The binder covered a patch of strands and loops, rich in exposed leucine and phenylalanine, on the C-type lectin lectoxin-Lio2-like isoform X1 from Characiphysae. It was a 74-residue minibinder with four helices. Every structure and every effect on binding described here was computed, not measured.

Target sequence: MNGNGKWFSVPCENDALALCYHTSIYVSSGKMSWEEALDYCQEGNRSRILQVQSKTQQGDVEAELRRGRVSEPVWVGLRQSVLFGFWLWTDGATAFPYTNWYRGEQPEHQNSHHCGAIDPQKDFQWCDRDCDSKFRVLCRV

Starting binder sequence: GLSKEELIRLGFRRIVENPPKTEEEQLEAFVNFKARLKGDNSPEARERYKKIFRERKKEAPDELPLFVSLARSR

In silico complex, binder last:
């Protein structure tokens, strides 16, 4: 349970006690556009659309998506500036130094795919997608 | 020199830390960013970058202020 616990960053190394916690990740049940996903994650008991800024965070996402048997792309808080071509997390942080782009490079600015999703079919790598596409979303809680 | 990723990151930081307010300022910021990223600040290259900016500005006229606002409101 991730209520008021202080164990968010401690990995569970054994099964003797469930005293460690991970940052909670929630996968929506419904599909929505990327803009709707921003609003969805800020509602209820969720805090914001998920950011993945480390290999550890990427691993937590992969585990959650595998546990939920999610096979389609899911939205994360990545957006490309149409004007400048930057890929950014929604809090303004750059998508560096940790990245997990499909094919190893951030997508170029040359199509209408300006929002970022994690694709379980592409080894959970990040892919650019049309922001109007309807996908489930990852939220931090 | 800096890597392509580092140049992109620095270009973004400059914009967020001192957001260009007018379209003229945005154009100049974009042209300077592209010149640094491509390693070509010739007058001919700068005109190509201006053309790209104008096309993208038509497509997303209010995008930059929205991103900067989101980044700062955290």
């Amino acid at each position: 349970m991730n209520g008021n616990g202080k164990w968010f960053s401690v990995p569970c190394e054994n099964d003797a006690l469930a005293l460690c916690y991970h940052t909670s990740i929630y996968v929506s049940s419904g599909k929505m556009s990327w803009e709707e996903a921003l609003d969805y994650c800020q509602e209820g008991n969720r805090s914001r659309i998920l950011q993945v800024q480390s290999k550890t965070q990427q691993g937590d996402v992969e585990a959650e998506l595998r546990r939920g048997r999610v096979s389609e792309p899911v939205w994360v808080g990545l957006r490309q500036s149409v004007l400048f071509g930057f890929w950014l997390w929604t809090d303004g942080a750059t998508a560096f130094p940790y990245t997990n782009w499909y094919r190893g490079e951030q997508p170029e600015h040359q199509n209408s795919h300006h929002c970022g999703a994690i694709d379980p079919q592409k080894d959970f790598q990040w892919c650019d997608r049309d922001c109007d596409s309807k996908f489930r979303v990852l939220c931090r809680v | 020199g800096l890597s392509k990723e580092e140049l992109i990151r620095l270009g973004f930081r400059r914009i967020v830390e001192n957001p260009p307010k007018t379209e003229e300022e945005q154009l100049e910021a974009f042209v300077n960013f592209k010149a640094r990223l491509k390693g070509d600040n010739s007058p001919e290259a700068r005109e190509r970058y201006k053309k790209i900016f104008r096309e993208r500005k038509k497509e997303a006229p209010d995008e930059l202020p929205l991103f900067v606002s989101l980044a700062r409101s955290r």

At the centre of the patch lay the target's Val82, Leu83, Phe84, Phe86 and Leu88, flanked by its Asp91, Thr94, Phe96 and Glu108. Each design was made from the best one so far, called the parent, and compared with it. All edits refer to binder positions.

The first design combined p.Phe30Arg and p.Phe33Leu in helix 2. Phe30 had rested on the target's Leu83 and Phe84, and Phe33 on its Phe84 and Phe86. Swapping in the pair was predicted to leave a far weaker binder. No reliable complex emerged, perhaps because a charge and a smaller side chain suited this hydrophobic surface poorly.

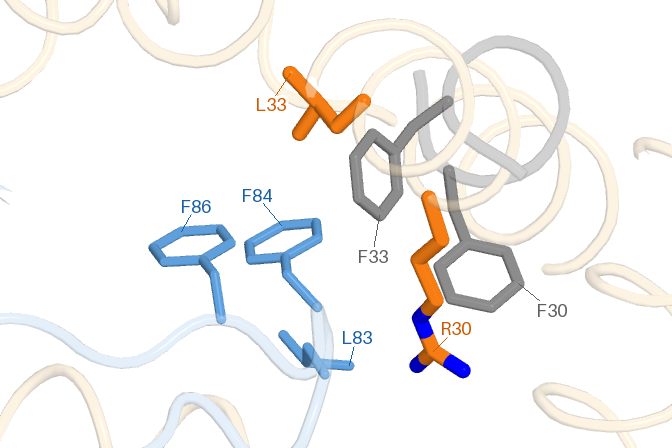
Edits p.Phe30Arg and p.Phe33Leu beside the target's Leu83, Phe84 and Phe86, with old side chains gray, new ones orange and target residues blue. In every panel, a dashed line is a polar contact in that particular model; a bond that most other predictions lack is treated as absent in the text.

Next, p.Phe30His was paired with p.Phe53His in helix 3. Both phenylalanines had touched the target's Leu83, and Phe30 also its Phe84. Predicted engagement of the target waned sharply. The binder could not be placed with confidence; histidine keeps a ring, but may have been too polar at one or both sites.

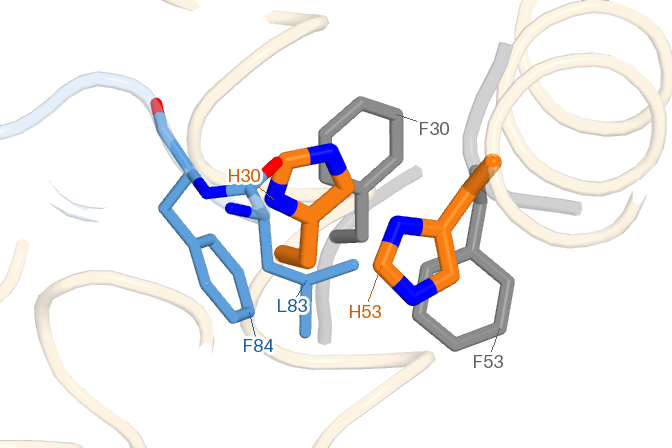
Edits p.Phe30His and p.Phe53His near the target's Leu83 and Phe84, with the variant superimposed on the parent's pose.

The edit p.Phe33Thr alone removed the ring lying against the target's Phe84 and Phe86. The computed estimate was that it greatly weakened binding. The binding mode became uncertain, suggesting that a short, polar side chain could not replace this aromatic contact.

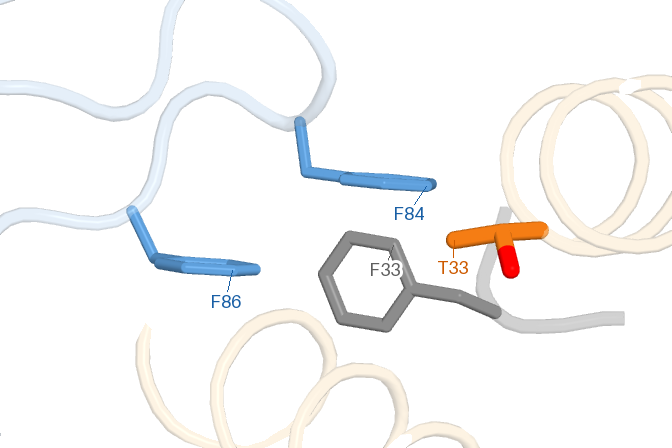
Edit p.Phe33Thr with the target's Phe84 and Phe86.

Another design joined p.Phe30Trp, at the contact with the target's Leu83 and Phe84, to p.Glu63Tyr in helix 4. Glu63 had hydrogen-bonded to the target's Ser81 and to the backbone of its Val82 and Leu83. Per the model, affinity probably fell steeply. No dependable pose was found. Crowding by tryptophan or loss of the carboxylate's hydrogen bonds could each have been responsible.

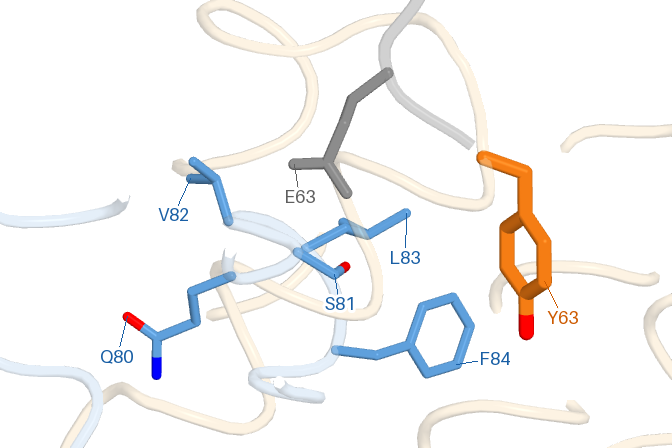
Edit p.Glu63Tyr beside target residues Gln80 to Phe84, with the variant overlaid on the parent's pose.

Further along helix 4, p.Phe67Tyr added a hydroxyl to a ring that met the target's Arg79, Ser81 and Leu88. The swap was predicted to leave an about equally good binder, and the parent stayed. Tyrosine kept only the Leu88 contact, so the others appeared dispensable.

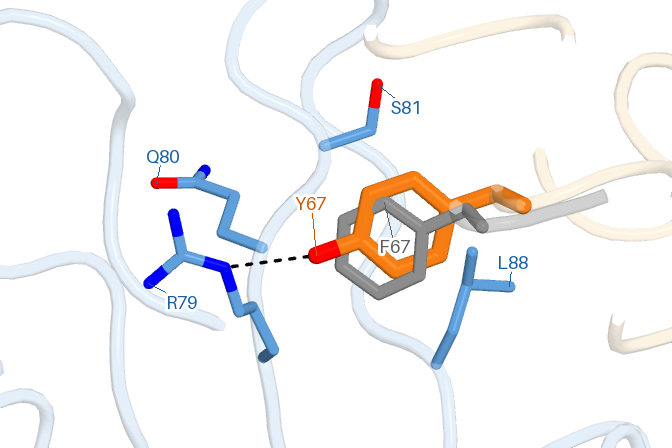
Edit p.Phe67Tyr with the target's Arg79, Gln80, Ser81 and Leu88.

The same ring was replaced by p.Phe67Leu, together with p.Arg9Ser in helix 1, where arginine had leaned on the target's Thr94. Modelled engagement intensified, and this design became the parent. Leu67 retained the target's Leu88, while Ser9 met its Phe96. The binder's Glu6 also reached Phe96, its Leu70 touched the target's Asp91, and its Lys38 formed a salt bridge with the target's Glu108. Smaller side chains may have let the helices settle closer, though neither edit could be credited alone.

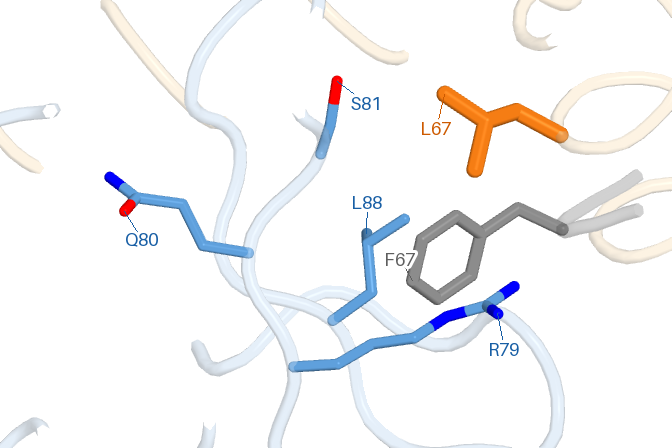
Edit p.Phe67Leu with the target's Arg79, Gln80, Ser81 and Leu88.

Two loop positions were then changed by p.Ala60Thr and p.Arg74Leu. Ala60 had touched the target's Val82, while Arg74 lay along its Asp91, Gly92 and Ala93 and formed a salt bridge with Asp91. The expectation from modelling was much weaker binding. Thr60 still met Val82, but Leu74 merely grazed the target's Arg48, and the binder's Lys38 lost its salt bridge. Removing the charge opposite Asp91 was a plausible cause, as was added bulk at position 60.

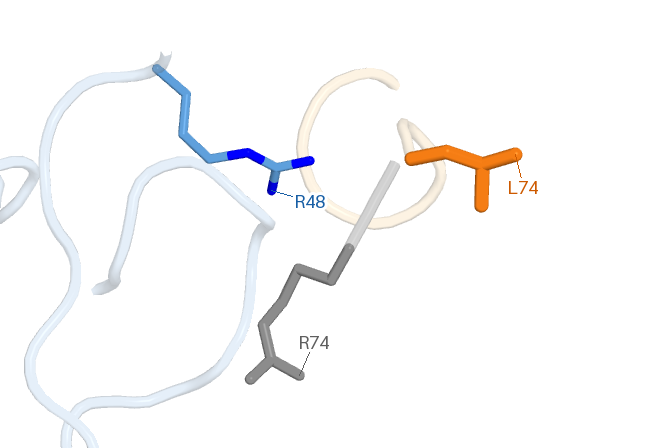
Edit p.Arg74Leu near the target's Arg48, with the parent superimposed on the variant's pose.

The edit p.Phe53Trp enlarged a ring resting on the target's Leu83. According to the model, it probably did little to alter affinity, and it was not retained. Tryptophan reached the target's Phe84 as well, so the site apparently had spare room but little to gain.

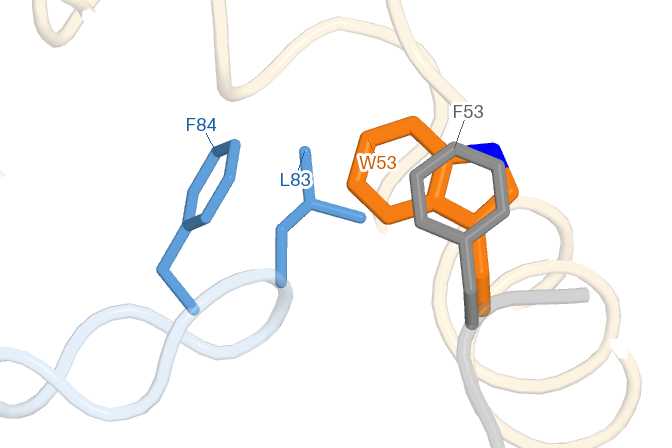
Edit p.Phe53Trp with the target's Leu83 and Phe84.

In helix 1, p.Gly11Leu replaced a glycine that only brushed the target's Phe86. Introducing it was predicted to give a stronger binder, and it was carried forward. Leu11 made no lasting target contact. The binder's Glu5 gained a hydrogen bond to the target's Gln106, but other contacts lapsed, including the Lys38 salt bridge. The contacts did not explain the gain; leucine may have steadied the helix, a conformation it favors more than glycine does.

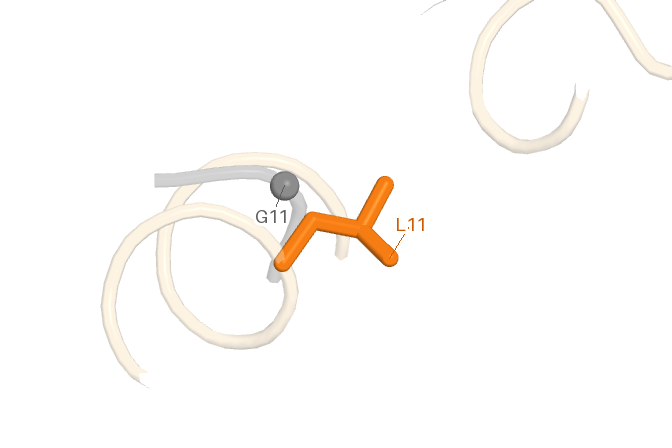
Edit p.Gly11Leu, with no target residue near enough to be drawn.

The edits p.Gln26Trp and p.Glu28Gln altered two helix 2 residues that had no persistent contact with the target. Computed engagement waned markedly. Trp26 reached the target's Phe84, while Gln28 stayed clear. The binder's Lys4, Glu5 and Glu6 lost their contacts with the target's Glu108, Gln106 and Phe96, respectively, as though helix 1 had been displaced.

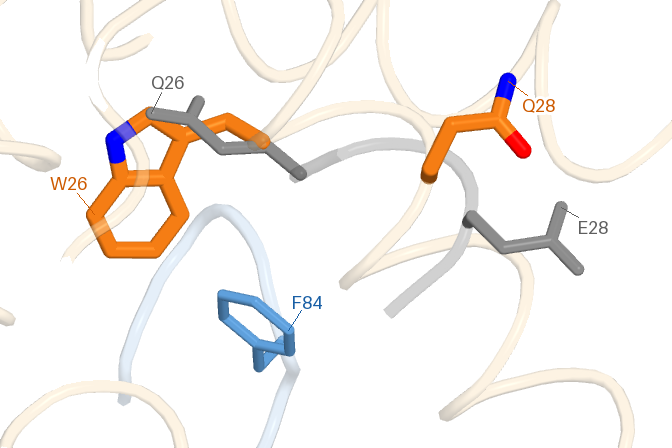
Edits p.Gln26Trp and p.Glu28Gln with the target's Phe84.

The edit p.Gln26Trp was then made alone, again replacing the unengaged glutamine. The prediction was that it weakened binding, though less severely than the pair. Tryptophan again met the target's Phe84, and the binder's Lys4 and Glu5 again lost their partners. The new ring seemed to gain its contact at the expense of helix 1.

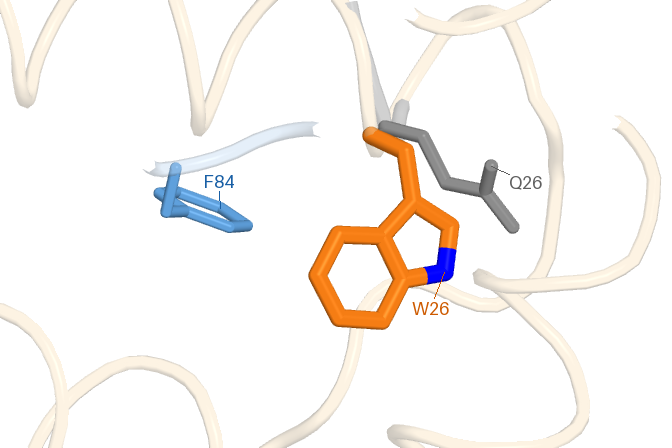
Edit p.Gln26Trp beside the target's Phe84, with the parent overlaid on the variant's pose.

The following design carried p.Phe12Trp in helix 1 and p.Pro19Ala in a loop. In the parent, Phe12 touched only the target's Phe86, and Pro19 had no regular partner. Per the model, the pair probably boosted affinity, and it defined the new parent. Trp12 spanned the target's Phe84, Phe86, Leu88 and Thr94 and hydrogen-bonded to the backbone of its Gly92, while Ala19 stayed off the interface. The indole's broad face and NH donor offered a likely explanation, although the edits were not separated.

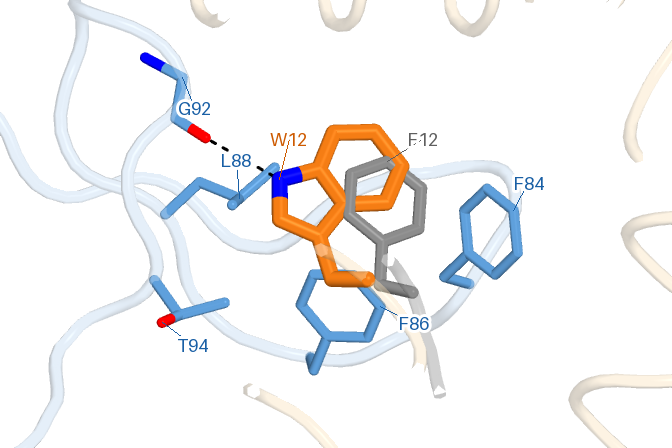
Edit p.Phe12Trp with the target's Phe84, Phe86, Leu88, Gly92 and Thr94.

That tryptophan was exchanged by p.Trp12Ser, alongside p.Glu6Ile at a contact with the target's Phe96. These substitutions were expected to leave a far weaker binder. Ile6 still touched Phe96, but Ser12 kept only the target's Phe86, and the binder's Ile8 and Leu64 lost hydrophobic contacts. Serine was probably too small to cover the site, though isoleucine may have contributed.

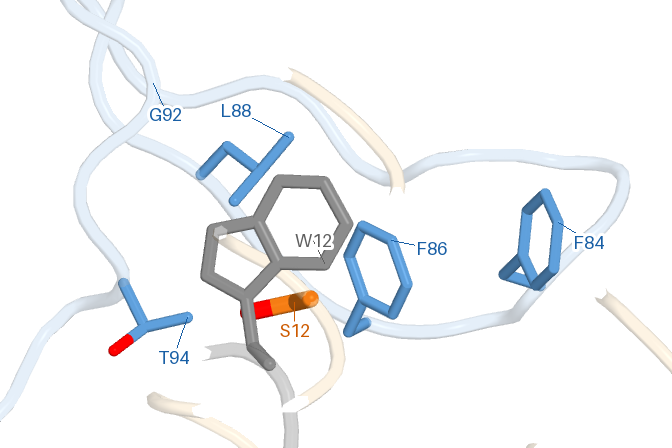
Edit p.Trp12Ser with the target's Phe84, Phe86, Leu88, Gly92 and Thr94.

On its own, p.Glu28Gln neutralized a residue that lay off the interface. Predicted engagement persisted essentially unchanged, and the parent was kept. Gln28 likewise found no partner, so charge here seemed unimportant. Why the earlier pair had fared worse than p.Gln26Trp alone remained unclear.

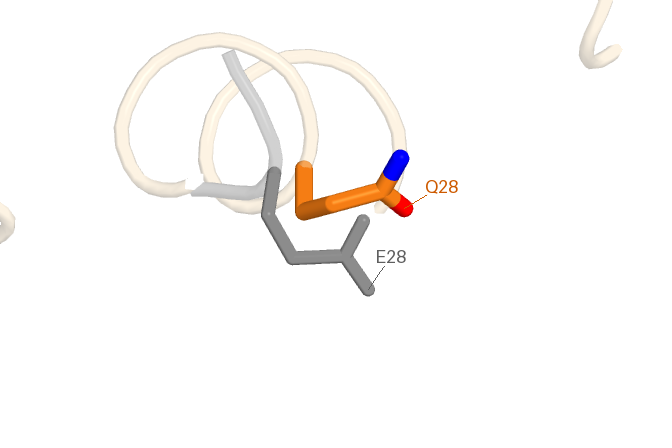
Edit p.Glu28Gln, with no target residue within drawing range.

With p.Phe53Arg, a charged side chain replaced the ring against the target's Leu83. The computed verdict was that binding stayed about the same, and the edit was not adopted. Arg53 scarcely reached Leu83. Since both tryptophan and arginine were tolerated here, the earlier double-histidine result more likely arose at position 30.

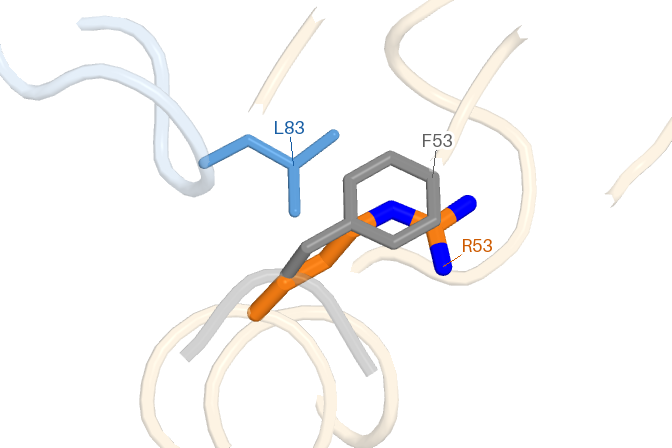
Edit p.Phe53Arg with the target's Leu83.

The edit p.Phe30Lys also exchanged a ring for a charge, at the contact with the target's Leu83 and Phe84. By the model, affinity probably dropped a long way. No trustworthy complex was obtained. Every design that replaced Phe30 had behaved this way, and this single edit suggested that the site depended on a well-fitted nonpolar ring.

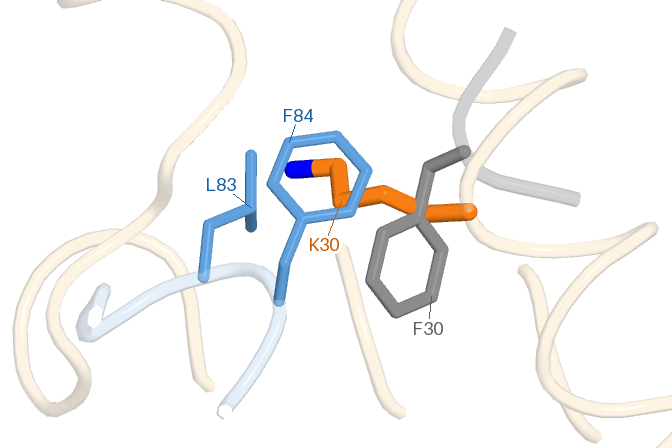
Edit p.Phe30Lys near the target's Leu83 and Phe84, with the variant placed on the parent's pose.

In helix 1, p.Lys4Gln and p.Ile8Asp replaced a lysine salt-bridged to the target's Glu108 and an isoleucine resting on its Phe86. Swapping them in was predicted to leave a weaker binder. Gln4 only skimmed the target's Gln106, while Asp8 hydrogen-bonded to Gln106 and remained against Phe86. The new bond apparently could not offset the lost ion pair, the charge beside an aromatic ring, or both.

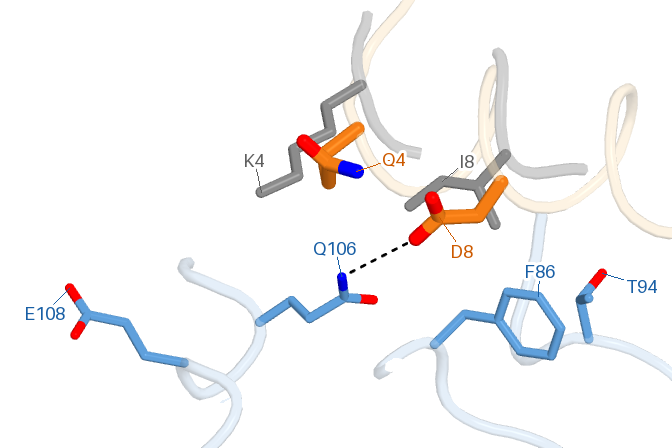
Edits p.Lys4Gln and p.Ile8Asp with the target's Phe86, Thr94, Gln106 and Glu108.

Another pair comprised p.Lys57Leu in helix 3, where lysine just reached the target's Leu83, and p.Leu66Glu, at a helix 4 position without a stable target contact. Modelled engagement held at about the same level, so the parent stood. Leu57 settled on Leu83 and Glu66 stayed clear, but the binder's Leu64 lost Leu83 and its Trp12 lost the target's Phe84. Packing seemed to be redistributed rather than increased.

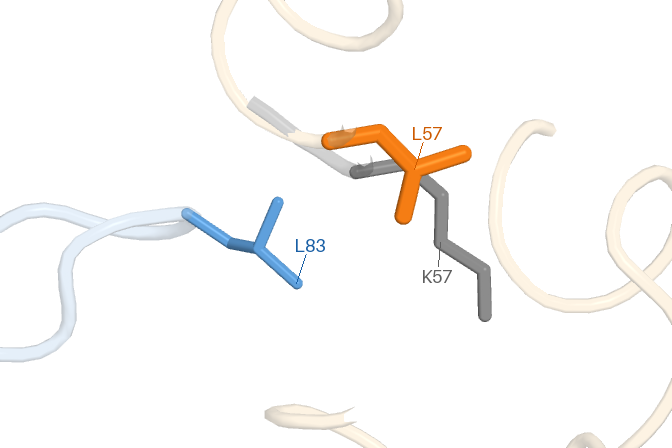
Edit p.Lys57Leu with the target's Leu83.

The edits p.Glu5Leu and p.Trp12Val replaced a glutamate on the target's Phe96 and the tryptophan reaching from its Phe84 to its Thr94. The model's estimate was that they weakened binding. Leu5 kept Phe96, whereas Val12 held only the target's Phe86 and Thr94, without the hydrogen bond to its Gly92. The loss was milder than in the serine design, consistent with partial hydrophobic coverage, although the accompanying edits differed.

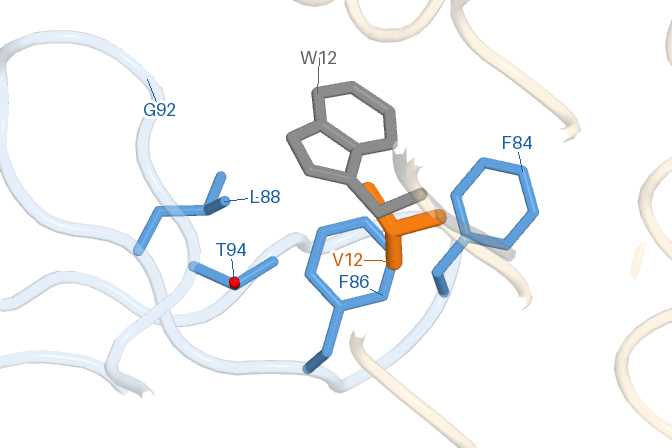
Edit p.Trp12Val with the target's Phe84, Phe86, Leu88, Gly92 and Thr94.

The best design overall therefore carried p.Arg9Ser, p.Gly11Leu, p.Phe12Trp, p.Pro19Ala and p.Phe67Leu. It was predicted to bind far better than the starting binder, with a confidently modelled interface.

Final binder sequence: GLSKEELISLLWRRIVENAPKTEEEQLEAFVNFKARLKGDNSPEARERYKKIFRERKKEAPDELPLLVSLARSR

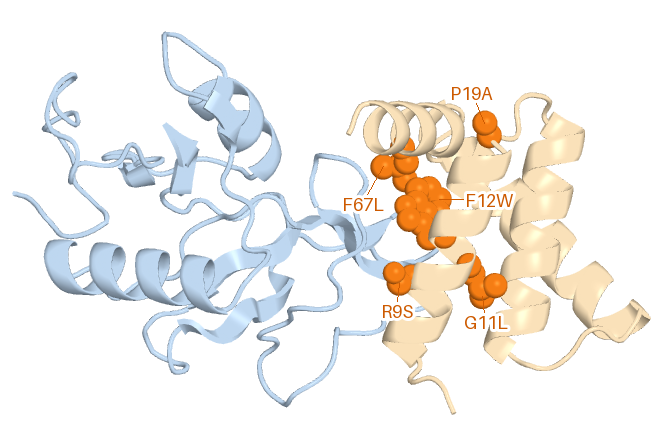
The whole final complex, with the target pale blue, the binder pale orange and side chains that differ from the start as orange spheres.

Against this target, the predictions favored aromatic coverage of its Leu83, Phe84 and Phe86, supplied by phenylalanines at binder positions 30 and 33 and a tryptophan at 12 that could also hydrogen-bond to the backbone of the target's Gly92. They favored leucine at 67 against the target's Leu88 together with serine at 9 beside its Thr94 and Phe96, and leucine over glycine at 11. Edits made only in pairs suggested, less firmly, keeping the binder's Glu63 against the target's Ser81 to Leu83, its Arg74 near Asp91, its Lys4 opposite Glu108 and its Ile8 on Phe86. Binder positions 28 and 53 were tolerant. The changes to avoid, on these predictions, were small or charged side chains in place of the central rings at 12, 30 and 33, and a bulky tryptophan at 26.